# Mutations in an antibody Fv against Paenibacillus acyl carrier protein

The target was acyl carrier protein from Paenibacillus.

Target sequence: MMNNGEVYAIIIEAAEAYNSEGDIDAPIDYSQGKETPLYGKDGVLDSLALVNFVVLLEQQLEDHFDVNIQIVSDKAMSQKTSPFLTIGTLSDFVESLIRDNVCSR

Starting Fv, with the heavy and light chains each numbered sequentially: VH: QVQLVQSGAEVKKPGASVKLSCKASGFTSRFPMDSWVRQAPGQGLEWMGEILEYLGLANYAQKFQGRVTITADTSTSTAYMELSSLRSEDTAVYYCARFSFTETSRPGLLKPSPFDSWGQGTLVTVSS VL: DIQMTQSPSSLSASVGDKVTITCHASQGINNRLAWYQQKPGKAPKPLIYAASSLQSGVPSRFSGGGSGADYTLTISSLQPEDFATYYCQQYHSDLKTFGQGTKVEIK

Computed backbone of the complex, before any changes:
Amino acid sequence: MMNNGEVYAIIIEAAEAYNSEGDIDAPIDYSQGKETPLYGKDGVLDSLALVNFVVLLEQQLEDHFDVNIQIVSDKAMSQKTSPFLTIGTLSDFVESLIRDNVCSR
Amino acid sequence: QVQLVQSGAEVKKPGASVKLSCKASGFTSRFPMDSWVRQAPGQGLEWMGEILEYLGLANYAQKFQGRVTITADTSTSTAYMELSSLRSEDTAVYYCARFSFTETSRPGLLKPSPFDSWGQGTLVTVSS
Amino acid sequence: DIQMTQSPSSLSASVGDKVTITCHASQGINNRLAWYQQKPGKAPKPLIYAASSLQSGVPSRFSGGGSGADYTLTISSLQPEDFATYYCQQYHSDLKTFGQGTKVEIK
């Protein structure tokens, strides 16, 4: 079962791991919390950086929850609002993926 | 060894729209990114835009913003490009091209392989 | 948008010549630069990625170099099949851009 704010904390850990890479253009400044922009006009991640960040996050989610969570998927495509705009939208999307995975068991 | 097969040639009148398809077959990465590139007769290559299929994200060159829509159907491995409000200067060969990514031993570090596969091209002619 | 300027726009050369084509970006692009070869009526063929990495199956006479904003494609000994148009392309930005092309013709 997922604790309140647990996914958000894992996203922050992924941002810290991403920021420690030597070959990035700009670090993610998560001081705005859930309103932190990721991808888009105000976000620091371009498409390649976003793919790298999401793959890193998937690994950390799998390590934490011991299930295969695929953020890069058809479900991301079908969202009305892009889940990649902010840390908050990404957190909400990942929480929904975890609930769907648990409920389908 | 991705193969990209495009839809056939089209003849359109000014003001119409065209929607081209690009079907991928063979090995595909988990992170397909398909681009559309056009070439007017006797001219160079012009990048129009791209889609990251499983992320549902698209980027468009400013020149085409508002006229181009790039989409994908992951169930058929097919990308689409629709160009509206056609003009005679839109007469060109339109290519789809794949931007691939390969995973490394480090999580979150992918190696890009830009446009390592191209479709055969689709001629779109816009005339009165 | 990042502007890509190739030089020269065209050149004439003989089989066996060393050919160098340059590509200038309007800003640094961190080696995120590819080269393509295109023959008339054909789709472009990838040659080089990451400024200097040779695509699989590309002859070793092709090499790429440079850094920052300035890059080169070199053909060490031109062969008959190398007469084509060559394009550089940056993928540093989400908005990819091509150079205008360099036509290599037989002298």

All structures and binding outcomes here were predicted by computer, and none was measured.

## Trial 1: heavy glutamate 50 to arginine and leucine 57 to isoleucine

This pair of CDR-H2 mutations was a probable impairment to binding, so the starting design remained the incumbent. Heavy Glu50 had only grazed target Ser47, and arginine did little more, brushing Ser47 and Tyr39. Heavy Ile57 packed against target Tyr39 as the leucine had.

The larger changes lay elsewhere. Heavy Arg30 lost its packing on target Gln70 and its hydrogen bond to the Val72 backbone, and heavy Asn59 lost its bond to target Ser47. New packing of heavy Pro112 on target Leu48 apparently did not compensate. Neither mutation was tried alone, so the blame could not be divided.

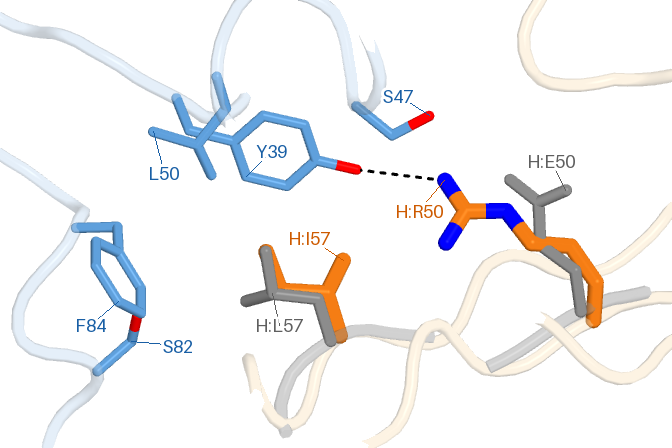
Heavy glutamate 50 to arginine and leucine 57 to isoleucine near target Tyr39 and Ser47, with old side chains in gray, new ones in orange and target residues in blue. Throughout, dashed lines are the polar contacts of just the one model drawn; only those that persist from model to model count as bonds in the text.

## Trial 2: heavy glutamate 53 to proline

Against the incumbent, the proline variant was predicted to bind more strongly, and it took over as incumbent. Both residues made only glancing contact with target Met77. Elsewhere, heavy Met33 began to pack on target Leu48, while heavy Leu110 stopped packing on target Asn52.

These contacts did not clearly explain the gain. Proline restricts the backbone and may have steadied CDR-H2, and removing a negative charge may also have suited this acidic target.

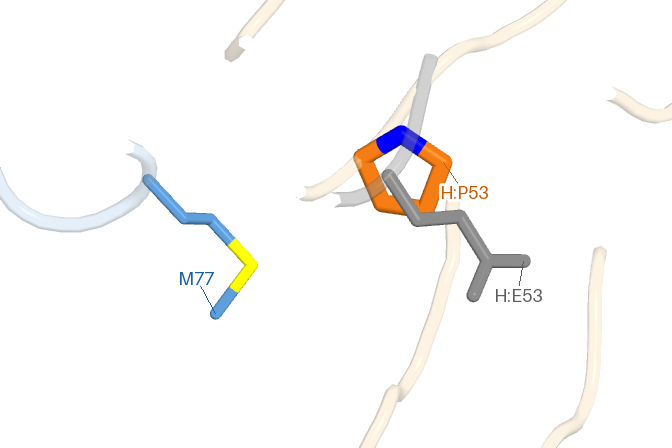
Heavy glutamate 53 to proline, shown with target Met77.

## Trial 3: heavy leucine 110 to arginine

Predicted affinity was compromised by this CDR-H3 mutation, and it was dropped. Heavy Leu110 had packed on Val55, in a helix of the target, and its backbone had formed a hydrogen bond to target Asn52. Arginine kept the backbone bond but lost the packing. A flexible, charged side chain was probably a poor cover for the nonpolar valine.

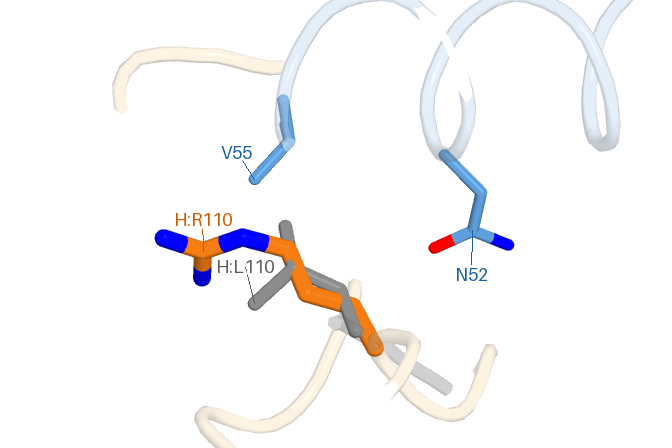
Heavy leucine 110 to arginine, shown with target Asn52 and Val55.

## Trial 4: heavy leucine 109 to serine

Between the incumbent and the serine variant, neither was predicted to be the better binder, and the incumbent stayed. Heavy Leu109, in CDR-H3, had only skimmed target Glu21 and Asn52, and the shorter serine made no lasting contact. The leucine seemed to have contributed little that could be lost.

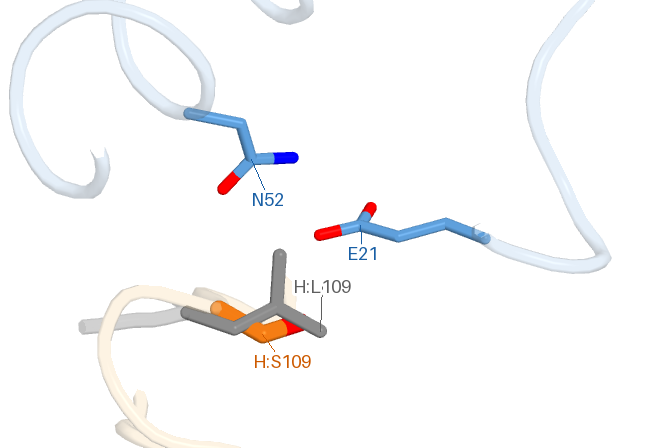
Heavy leucine 109 to serine, shown with target Glu21 and Asn52.

## Trial 5: heavy leucine 109 to aspartate

With aspartate here, the Fv was expected to bind no differently, so leucine was retained. In place of the leucine's faint contacts, heavy Asp109 put a negative charge close to target Glu21. Like charges repel, but no clear penalty appeared, perhaps because this loop site left room for water to screen them.

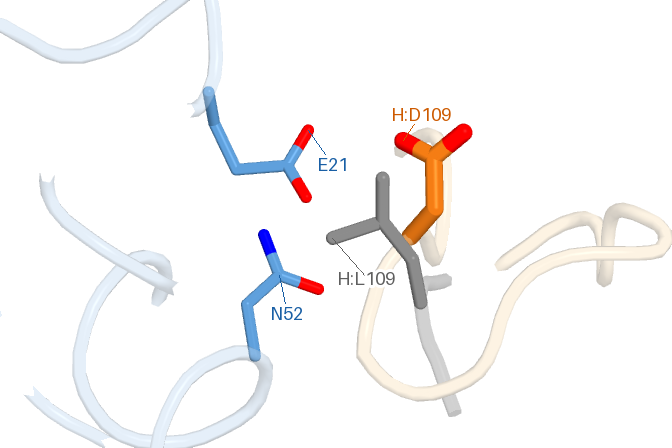
Heavy leucine 109 to aspartate, shown with target Glu21 and Asn52.

## Trial 6: heavy asparagine 59 to aspartate

The variant was modelled as affinity-preserving and did not replace the incumbent. Heavy Asn59, in CDR-H2, had formed a hydrogen bond to target Ser47. Aspartate has a similar shape but lacks the amide donor, and it only brushed Ser47 and Tyr39. Heavy Leu52 also lost its packing on target Ser47. Both contacts appeared dispensable, possibly because the light chain still held that serine.

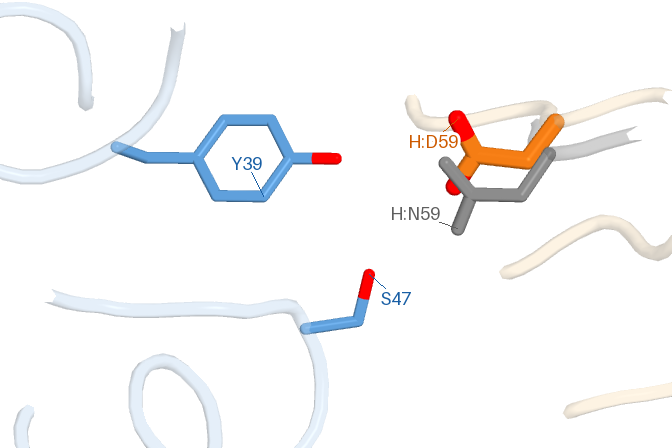
Heavy asparagine 59 to aspartate, shown with target Tyr39 and Ser47.

## Trial 7: heavy phenylalanine 101 to histidine

Histidine was a probable setback for binding and was not kept. Heavy Phe101, in CDR-H3, had packed on target Leu48 and Val51, two nonpolar residues about one helical turn apart. The smaller, more polar histidine ring held no stable contact, and heavy Met33 also came away from target Leu48. This suggested that the patch needed a large hydrophobic partner, and that an aromatic ring alone was not enough.

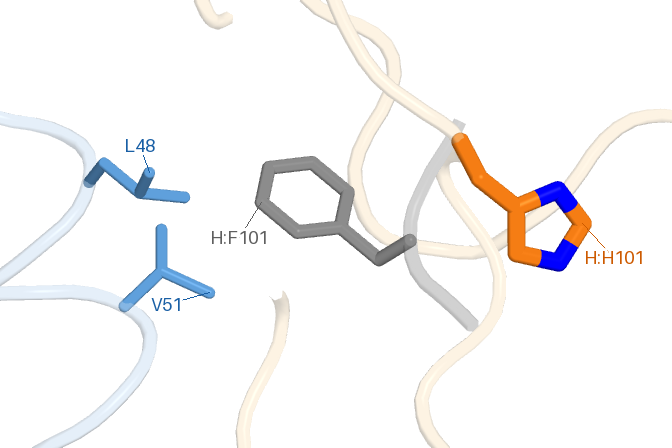
Heavy phenylalanine 101 to histidine, shown with target Leu48 and Val51.

## Trial 8: light arginine 32 to lysine

Lysine was computed to be equivalent to the incumbent in binding, and arginine stayed. Light Arg32, in CDR-L1, had made a salt bridge with target Asp25 and a hydrogen bond to the backbone of target Asp23. Lysine preserved the salt bridge and gave up the hydrogen bond, which evidently added little in this setting.

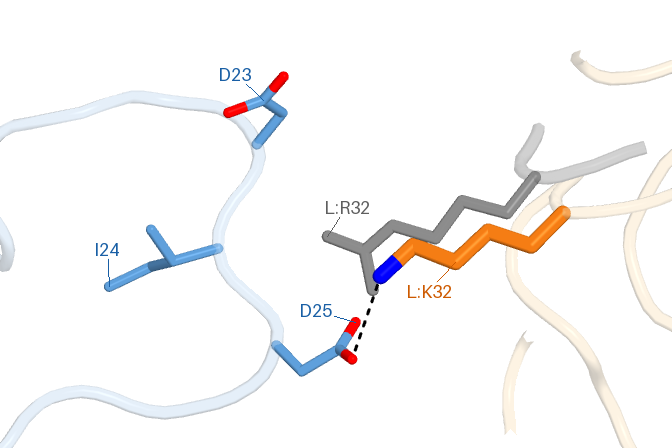
Light arginine 32 to lysine, shown with target Asp23 and Asp25.

## Trial 9: light aspartate 94 to leucine

Modelled affinity fell with this CDR-L3 mutation, and the incumbent stood. Light Asp94 had sat close to the like charge of target Asp46. However, it had also packed on Asp46 and Ser47 and made hydrogen bonds to both the side chain and the backbone of Ser47.

Leucine removed the charge conflict and packed on target Tyr39 and Asp46, but it could not make those bonds. Heavy Met33 shifted from target Leu48 to Ser47, and heavy Phe99 left Leu48 as well. The polar hold on Ser47 was probably worth more than relief from the repulsion.

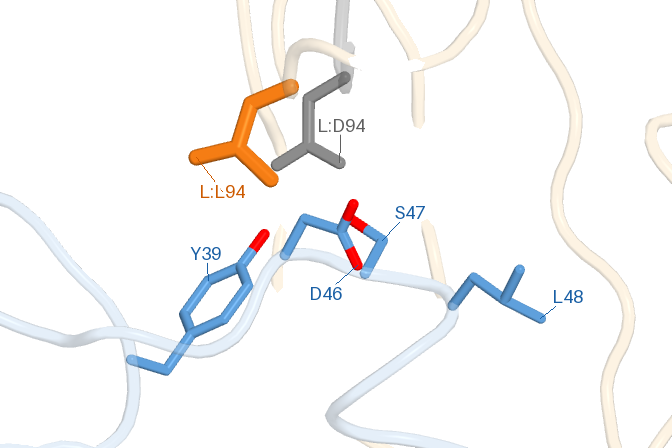
Light aspartate 94 to leucine, shown with target Tyr39, Asp46, Ser47 and Leu48.

## Trial 10: light tyrosine 91 to methionine

Of the incumbent and the methionine variant, the incumbent was the better predicted binder and was kept. Light Tyr91, in CDR-L3, had made only marginal contact with target Leu48, and methionine made none that persisted. Heavy Met33 and Phe99 both lost their packing on that leucine, although light Asp94 gained a hydrogen bond to target Tyr39. The tyrosine ring may have mattered indirectly, by supporting the heavy-chain residues around target Leu48.

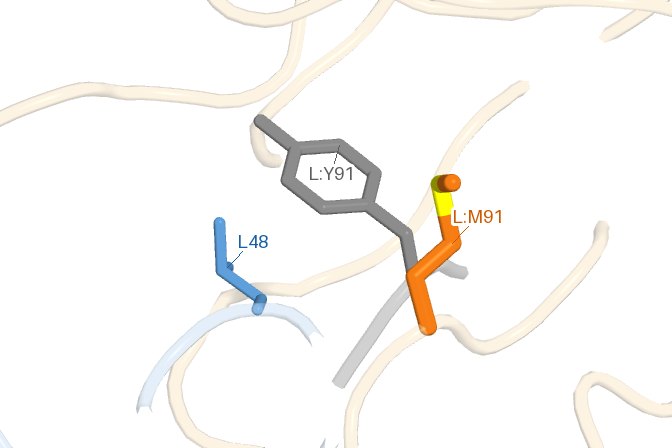
Light tyrosine 91 to methionine, shown with target Leu48.

## Trial 11: heavy leucine 110 to phenylalanine and light aspartate 94 to glutamate

Together these mutations left expected binding about the same, and neither was carried forward. Heavy Phe110 kept the backbone bond to target Asn52 and extended its packing from Val55 to Val51. Light Glu94 retained the aspartate's contacts, including both bonds to target Ser47 and the nearness to Asp46, and added a bond to Tyr39.

Heavy Phe101 gained packing on target Ser47, while three heavy-chain residues lost theirs: Arg30 on target Gln70, Met33 on Leu48 and Leu52 on Ser47. Each mutation preserved the chemistry of its site, which may explain the tolerance, though opposing effects could also have cancelled.

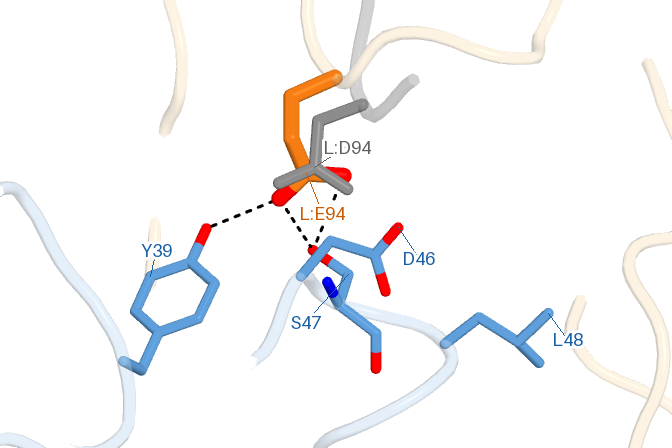
Light aspartate 94 to glutamate, shown with target Tyr39, Asp46, Ser47 and Leu48.

## Trial 12: heavy phenylalanine 31 to tyrosine and glycine 108 to serine

This variant was predicted to preserve affinity, and the incumbent was unchanged. In CDR-H1, heavy Tyr31 packed on target Val51, Val55 and Val72 just as phenylalanine had, with no new bond from its hydroxyl. In CDR-H3, heavy Gly108 had shared a backbone hydrogen bond with target Leu56, whereas serine only grazed Glu21, Leu56 and Gln59. The pair thus lost that bond without a clear net cost, although the separate effects were unknown.

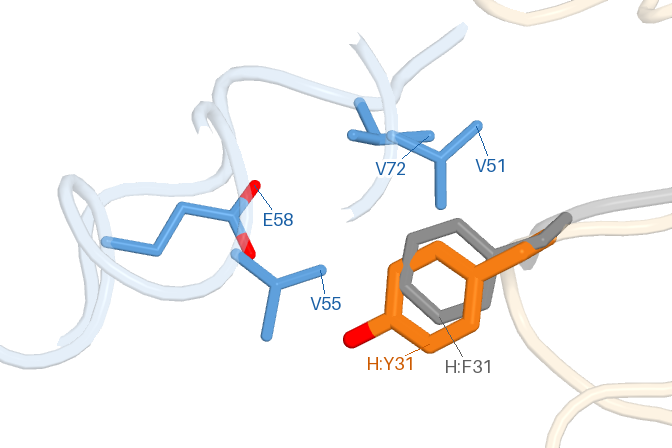
Heavy phenylalanine 31 to tyrosine, shown with target Val51, Val55 and Val72.

## Trial 13: heavy leucine 109 to arginine

Arginine was a probable improvement in binding, and this variant became the incumbent. Where heavy Leu109 had hardly reached target Glu21, arginine packed against it and formed a salt bridge. The gain came despite the loss of the backbone bond from heavy Leu110 to target Asn52.

Serine and aspartate had made no clear difference here, so simply removing leucine was unlikely to be the cause. A long, positive side chain probably exploited an acidic partner that the others could not.

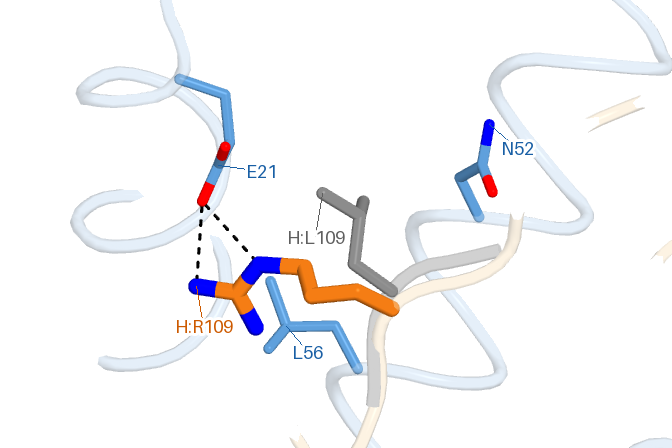
Heavy leucine 109 to arginine, shown with target Glu21 and Asn52.

## Trial 14: heavy arginine 30 to lysine

Compared with the incumbent, the lysine variant was modelled as weaker and was set aside. Heavy Arg30, in CDR-H1, had combined a salt bridge to target Glu58, packing on Gln70 and a hydrogen bond to the Val72 backbone. Lysine kept the salt bridge and packed on Val72 but lost the other two contacts.

Elsewhere, heavy Phe31 gained packing on target Val51, heavy Leu110 recovered its bond to target Asn52, and heavy Leu52 left target Ser47. Charge alone seemed insufficient here, perhaps because arginine's broad guanidinium group can engage several partners at once.

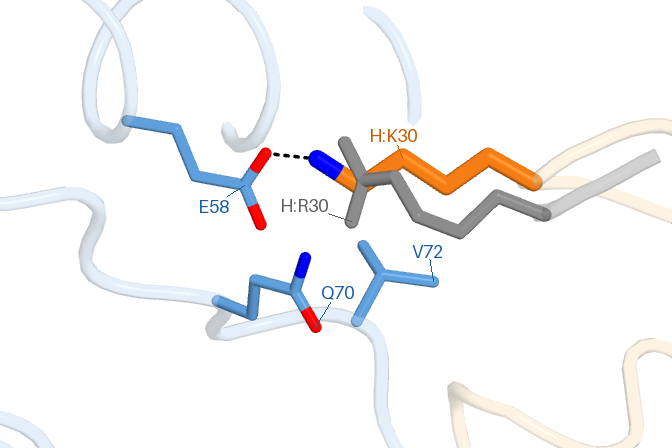
Heavy arginine 30 to lysine, shown with target Glu58, Gln70 and Val72.

## Trial 15: heavy phenylalanine 99 to aspartate and leucine 110 to tyrosine

Predicted affinity improved with these two CDR-H3 mutations, and both entered the incumbent. Heavy Phe99 had packed on target Leu48, whereas aspartate had no steady target contact. Heavy Leu110 had packed only on target Val55, but tyrosine covered both Val51 and Val55 and restored the backbone bond to Asn52.

Heavy Met33 also left target Leu48, but heavy Pro112 moved onto it. Heavy Phe31 gained packing on target Val51, and heavy Phe101 on target Ser47. Heavy Arg30 lost its contacts with target Gln70 and Val72, so those were not essential in every setting.

Wider coverage of the valines may have helped, but phenylalanine at heavy position 110 had made the same contacts in trial 11 without a net gain. Neither mutation could be credited alone.

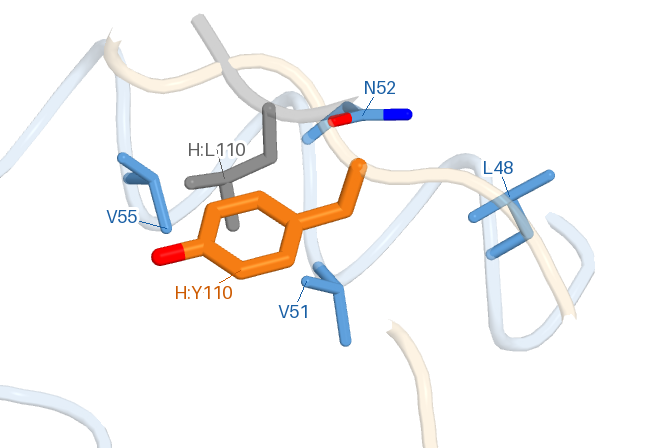
Heavy leucine 110 to tyrosine, shown with target Val51, Asn52 and Val55.

## The resulting design

The best design carried four heavy-chain mutations: glutamate 53 to proline, phenylalanine 99 to aspartate, leucine 109 to arginine and leucine 110 to tyrosine. It was predicted to bind far better than the starting Fv, and its interface was modelled with confidence.

Final sequence: VH: QVQLVQSGAEVKKPGASVKLSCKASGFTSRFPMDSWVRQAPGQGLEWMGEILPYLGLANYAQKFQGRVTITADTSTSTAYMELSSLRSEDTAVYYCARDSFTETSRPGRYKPSPFDSWGQGTLVTVSS VL: DIQMTQSPSSLSASVGDKVTITCHASQGINNRLAWYQQKPGKAPKPLIYAASSLQSGVPSRFSGGGSGADYTLTISSLQPEDFATYYCQQYHSDLKTFGQGTKVEIK

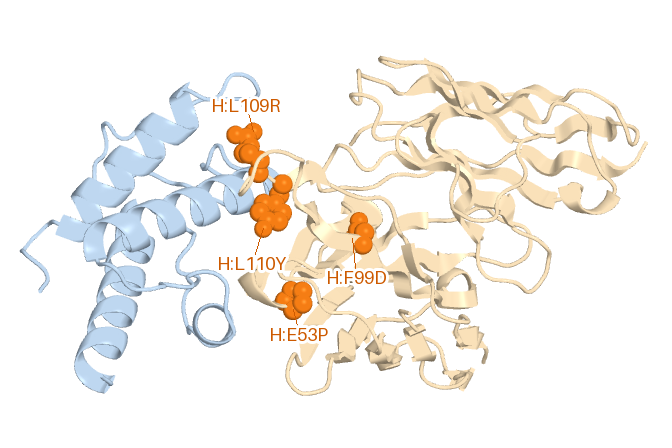
The whole final complex, with the target in pale blue, the binder in pale orange and the side chains that differ from the start as orange spheres.

## What the predictions favored against this target

The predictions favored large, mostly nonpolar side chains over the target's helical Leu48, Val51 and Val55. Heavy Phe31, Phe101 and Tyr110 supplied these, with help from heavy Pro112. Heavy Tyr54 and Leu55 extended the packing to target Val72, and heavy Leu57 lay on target Tyr39, though none of these three was tested alone.

Around that core, they favored arginines facing acidic residues. Heavy Arg30 paired with target Glu58, heavy Arg106 with Glu21, and heavy Arg109 with Glu21 and Asp23. At target Ser47 they favored a hydrogen-bond acceptor at light position 94, even with Asp46 nearby. Proline was preferred to glutamate at heavy position 53, for reasons the contacts left unclear.

The changes to avoid, according to the predictions, were histidine or arginine on the hydrophobic patch, leucine in place of the light-chain acid at target Ser47, and lysine for heavy Arg30. They also argued against the paired mutations at heavy positions 50 and 57, and against replacing light Tyr91 with methionine, however little that tyrosine touched the target.